# Edits to an antibody Fv against the YEATS2 YEATS domain

The target is the YEATS domain of human YEATS domain-containing protein 2: ETSRLFVKKTIVVGNVSKYIPPDKREENDQSTHKWMVYVRGSRREPSINHFVKKVWFFLHPSYKPNDLVEVREPPFHLTRRGWGEFPVRVQVHFKDSQNKRIDIIHNLKLDRTYTGLQTLGAETVVDVELHRHSLGEDCIYPQSSE

The starting antibody Fv is: VH: QVQLQESGPGLVKPSETLSLTCTVSGFSVDDINWHWVRQAPGKGLEWLGVILDLGITYYNTPFTSRLTISVDTSKNQFSLKLSSVTAADTAVYYCARSYYSPIDHWGQGTLVTVSS VL: EIVLTQSPDFQSVTPKEKVTITCRASQSVDEFLHWYQQKPDQSPKLLIKHATELQSGIPSRFSGSGSGTDFTLTINSLEAEDAATYYCQQTFKYTKTFGQGTKLEIK

Numbering runs sequentially along each chain rather than by an antibody scheme. Binder residues are labelled heavy-chain or light-chain, and all others belong to the target. The structures and binding effects are model predictions, so experiments might show something different.

The site combines strands and loops. Initially, heavy-chain aspartates pair with target K34, R80 and R81, while heavy-chain L54 and I56 lie against M36. The light chain covers the target loop from R72 to P75 and reaches N49 and K95. Each design is made from, and compared with, the best so far, called the template.

Design 1. Heavy-chain L52Y is predicted to leave binding about the same. The leucine touches target P75 and H77, whereas the larger tyrosine keeps only P75. The pose shifts, and heavy-chain D30 trades its salt bridge with K34 for one with K18. The template stands.

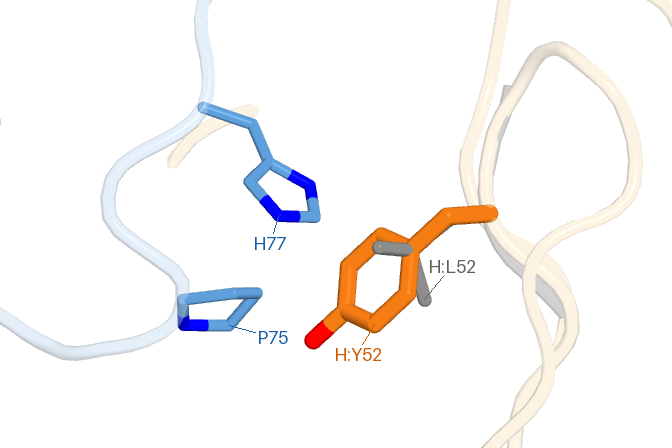
Heavy-chain L52Y beside target P75 and H77, with the old side chain gray, the new one orange and target residues blue. These views use one predicted model apiece and draw its polar contacts as dashes; only those that persist from model to model count as bonds in the text.

Design 2. Between the template and the heavy-chain N33Y variant, neither is the clearly better predicted binder. The asparagine has no stable contact, while the tyrosine lies against target P75 and hydrogen-bonds to the H77 backbone. Heavy-chain D31 loses its hydrogen bonds to T79, possibly offsetting that gain. The edit is not kept.

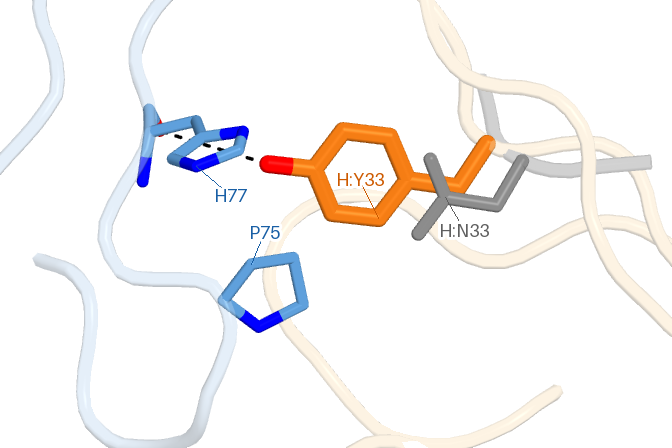
Heavy-chain N33Y with target P75 and H77.

Design 3. Modelled binding with heavy-chain S101N and light-chain E53R resembles the template's. The serine only grazes target E73, but the asparagine hydrogen-bonds to it and to the P74 backbone. The light-chain charge reversal removes a salt bridge to R72, and the pose shifts. Gains and losses may cancel, and neither edit is retained.

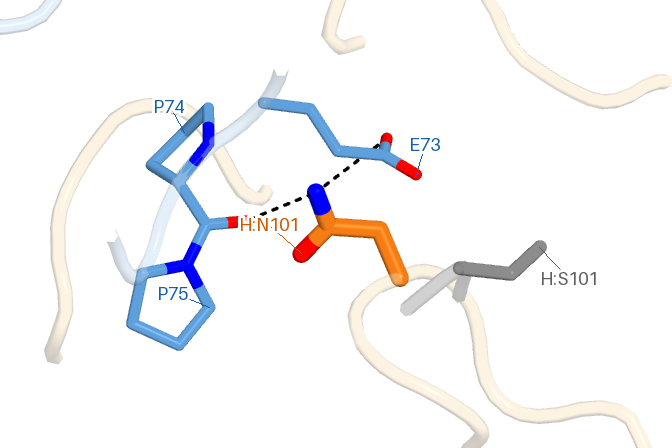
Heavy-chain S101N with target E73, P74 and P75, the old binder laid onto the new pose.

Design 4. With heavy-chain D53A and light-chain Y94T, the Fv is expected to bind far less avidly than the template. The edits remove a carboxylate paired with target K34 and a ring resting on P74 and P75. The variant cannot be placed reliably, so its contacts are unknown. Both edits are dropped.

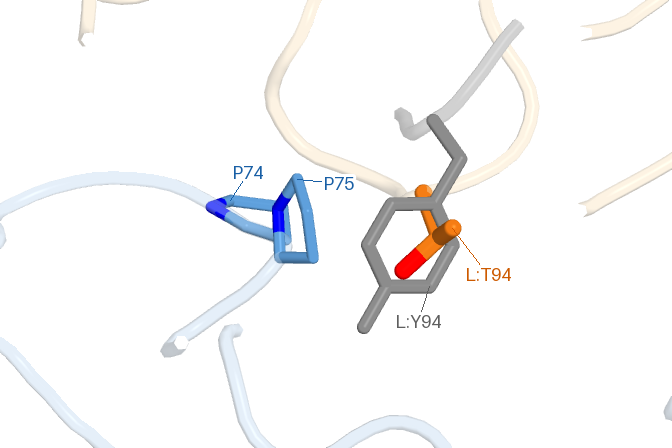
Light-chain Y94T with target P74 and P75.

Design 5. Heavy-chain D53E with light-chain K93E is predicted to enhance binding. The heavy-chain glutamate hydrogen-bonds to target T79, replacing the aspartate's salt bridge to K34. The light-chain lysine only skims P74, whereas its replacement hydrogen-bonds to target H50. Either new bond could contribute, and the pair enters the template.

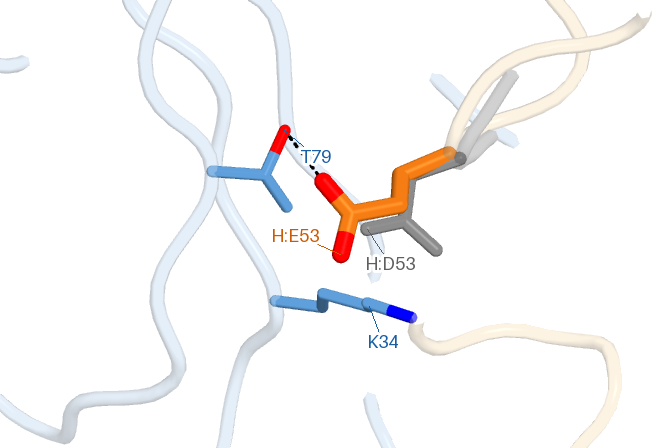
Heavy-chain D53E with target K34 and T79.

Design 6. Between the template and the variant with light-chain F32K and K96W, the better predicted binder is the variant. The phenylalanine lies against target R72 and E73, while the lysine replacing it donates hydrogen bonds to the K53 and R72 backbones and runs along E73 and P74. Light-chain position 96 loses its bond to the P74 backbone, and the tryptophan makes no lasting contact. Both edits carry forward, their separate effects unresolved.

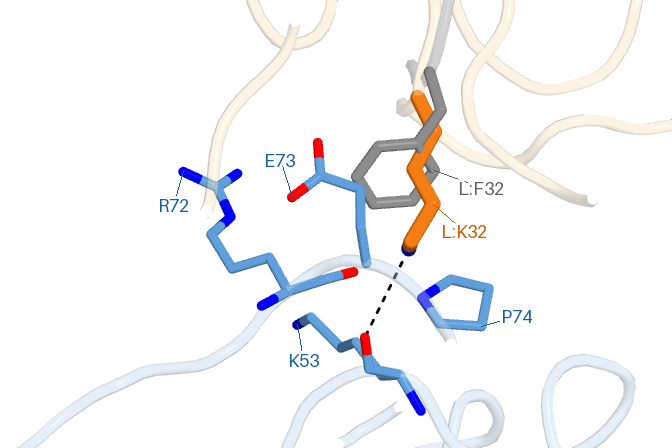
Light-chain F32K with target K53, R72, E73 and P74.

Design 7. Computed binding by the light-chain H50F variant surpasses the template's. Phenylalanine preserves the histidine's packing against target R72 and E73 but cannot form its hydrogen bond to E73. The contacts do not explain the improvement. The variant becomes the template.

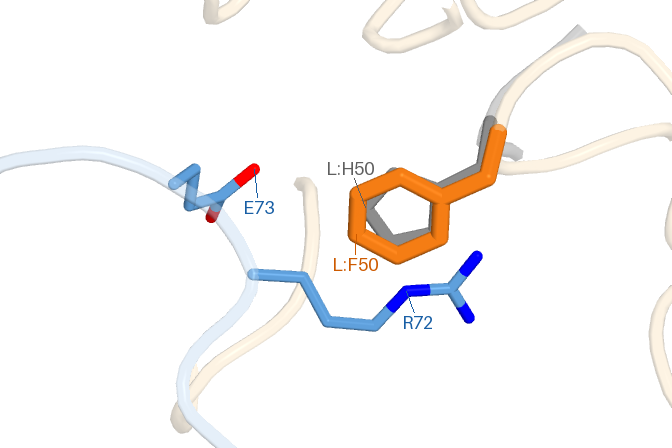
Light-chain H50F with target R72 and E73.

Design 8. With heavy-chain N33Y and the light-chain reversions K32F and F50H, the Fv is expected to bind more avidly than the template. The tyrosine adds a contact with target P75. The restored phenylalanine gives up the lysine's backbone bonds and covers E73 and P74, and the histidine regains its bond to E73. Elsewhere, heavy-chain D30 pairs with K18, and heavy-chain L54 reaches V16 and S17. All three edits are kept, though none can be credited alone.

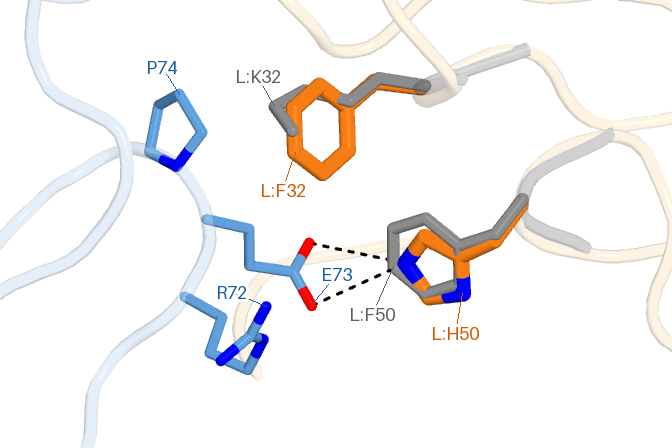
Light-chain K32F and F50H with target R72, E73 and P74, the old binder laid onto the new pose.

Design 9. The heavy-chain reversion E53D is predicted to reduce binding. Both acids touch and hydrogen-bond to target T79, so their direct contacts do not explain the difference. Glutamate's extra methylene may let the rest of the Fv sit better, since with aspartate heavy-chain Y100 leaves P75 and light-chain F92 leaves target H50. Glutamate stays.

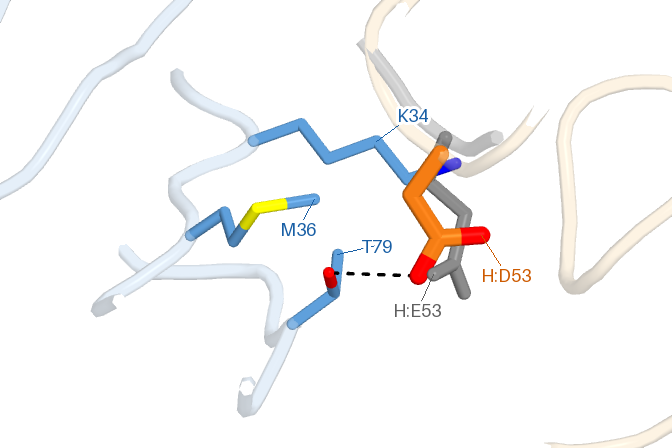
Heavy-chain E53D with target K34, M36 and T79.

Design 10. Between the template and the variant with heavy-chain E53A and I56F, the template is by far the better predicted binder. Alanine loses the hold on target T79. Phenylalanine spreads beyond the isoleucine's M36 contact to residues including V16, K18 and K34, but the pose shifts and heavy-chain D30 loses its salt bridges to those lysines. Broader packing apparently fails to replace the polar contacts, and both edits are discarded.

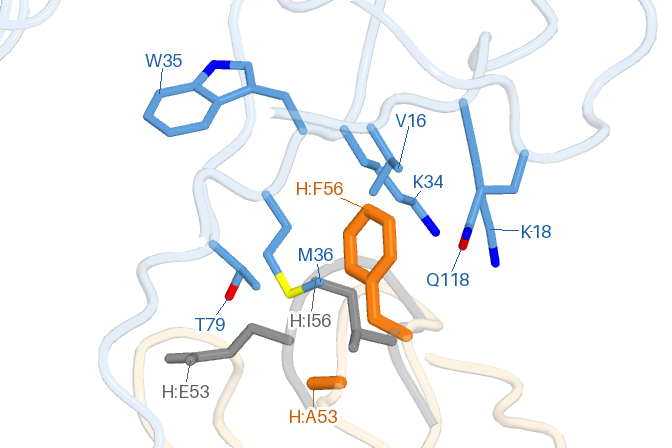
Heavy-chain I56F and E53A with target V16, K18, K34, W35, M36, T79 and Q118, the old binder laid onto the new pose.

Design 11. Modelled binding by the light-chain Y94L variant is close to the template's. The tyrosine rests on target P75, whereas leucine has no persistent contact. That ring contact therefore seems dispensable here, perhaps because heavy-chain Y33 and Y100 also cover P75. The template is unchanged.

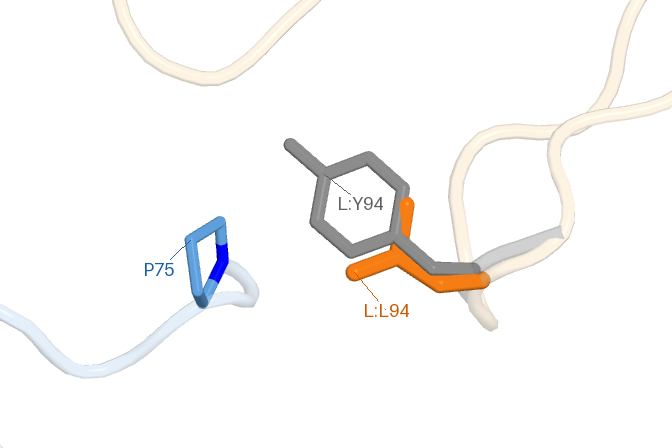
Light-chain Y94L with target P75.

Design 12. With heavy-chain D31Y and Y100S, the Fv is expected to bind far less avidly than the template. The first edit exchanges a salt bridge to target K34 for packing there and a hydrogen bond to R81. The second removes a tyrosine that spans V71, E73 and P75 and bonds to the H77 backbone, leaving a small serine bonded to E73. Either loss could be costly, and neither edit is kept.

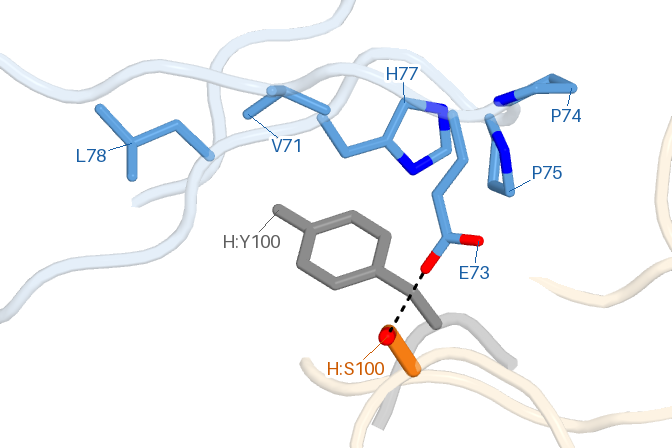
Heavy-chain Y100S with target V71, E73, P74, P75, H77 and L78.

Design 13. Heavy-chain S101Y with light-chain F92T is predicted to reduce binding sharply. The serine bonds to target E73, while the tyrosine packs and bonds along E73 to P75. Its bulk may displace neighbouring heavy-chain Y100, which loses its packing on V71, E73 and P75. The light-chain phenylalanine's hold on target N49 and H50 gives way to glancing threonine contacts. The template stands.

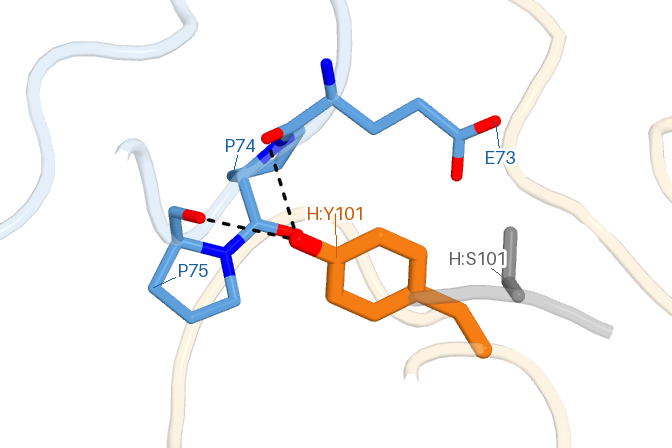
Heavy-chain S101Y with target E73, P74 and P75.

Design 14. Between the template and the variant with heavy-chain S101N and light-chain F32N, the prediction strongly favors the template. The heavy-chain asparagine loses the serine's hydrogen bonds to target E73. The light-chain asparagine bonds to the R72 backbone but gives up the ring's packing on E73 and P74, and the pose shifts. Heavy-chain S101N is tolerated in design 3, which suggests that the light-chain edit or the changed context matters. Both edits are dropped.

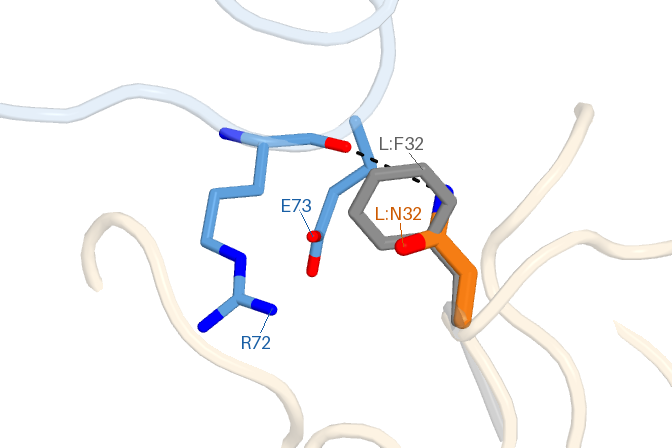
Light-chain F32N with target R72 and E73, the old binder laid onto the new pose.

Design 15. Computed binding by the light-chain W96Y variant slightly trails the template's. Neither ring contacts the target consistently, so the effect is probably indirect: heavy-chain S101 loses its backbone bond to E73, and light-chain E93 switches its hydrogen bond from target S47 to target H50. Tryptophan stays.

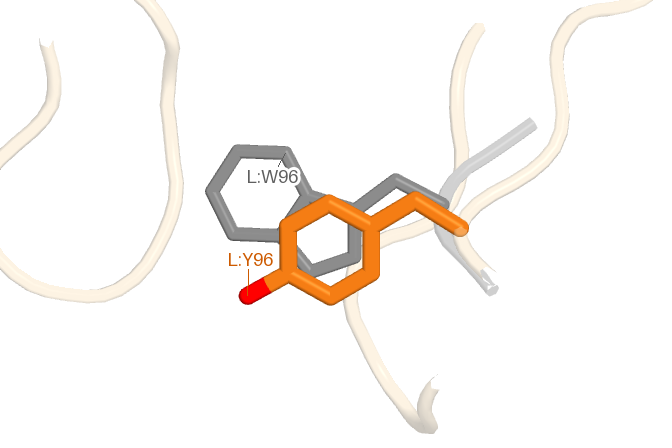
Light-chain W96Y, with no target residue close enough to draw.

Design 16. With heavy-chain L52Y, the Fv is expected to bind more avidly than the template. The leucine now only brushes target P75 and H77, and the tyrosine settles against both. Heavy-chain I56 and Y58 also gain contacts with V16 and P46, respectively. The larger ring plausibly fills space that is unavailable in design 1, where leucine already reaches both residues. The edit is kept.

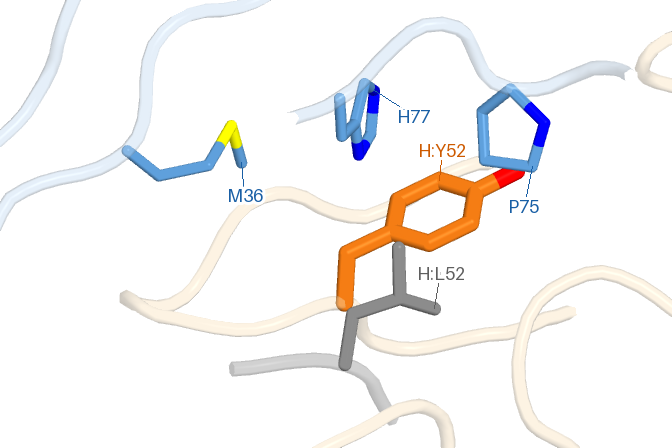
Heavy-chain L52Y with target M36, P75 and H77.

Design 16 is the best overall, with a confidently modelled interface and far better predicted binding than the start. It carries heavy-chain N33Y, L52Y and D53E and light-chain K93E and K96W.

Its sequence is: VH: QVQLQESGPGLVKPSETLSLTCTVSGFSVDDIYWHWVRQAPGKGLEWLGVIYELGITYYNTPFTSRLTISVDTSKNQFSLKLSSVTAADTAVYYCARSYYSPIDHWGQGTLVTVSS VL: EIVLTQSPDFQSVTPKEKVTITCRASQSVDEFLHWYQQKPDQSPKLLIKHATELQSGIPSRFSGSGSGTDFTLTINSLEAEDAATYYCQQTFEYTWTFGQGTKLEIK

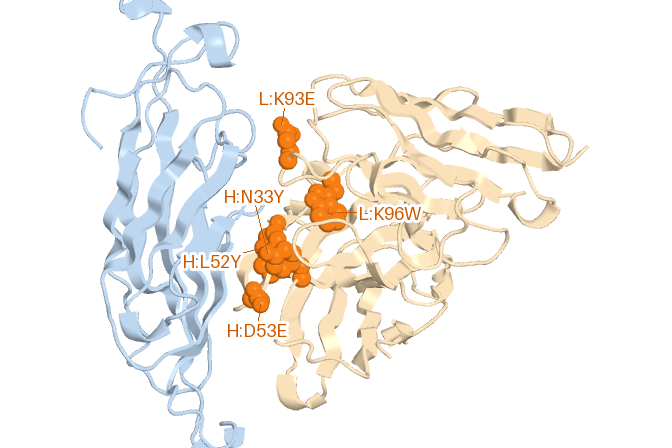
The final complex, with the target pale blue, the binder pale orange and side chains that differ from the start as orange spheres.

The predictions favor aromatic cover over the target stretch from V71 to H77, where prolines offer good surfaces for rings. Heavy-chain Y33, Y52 and Y100 and light-chain F32 supply it, although the first two bring no gain when added singly to the starting design. Target E73 takes hydrogen bonds from the small heavy-chain S101 and from light-chain H50, though the latter bond appears dispensable in one template. Nearby, light-chain F92 and E93 engage the loop containing target N49 and H50.

Across the strands, the favored arrangement places acids at heavy-chain 30 and 31 by target K18 and K34, aliphatic side chains at heavy-chain 54 and 56 over V16 and M36, and glutamate rather than aspartate at heavy-chain 53 against T79. Light-chain 94 tolerates leucine, and light-chain 96 slightly prefers tryptophan to tyrosine.

On the evidence of paired edits, the predictions disfavor alanine at heavy-chain 53, small polar replacements for heavy-chain Y100 or light-chain F32 and F92, and rings at heavy-chain 31, 56 or 101. Added bulk is favored where it appears to fill a gap while preserving the surrounding packing and salt bridges.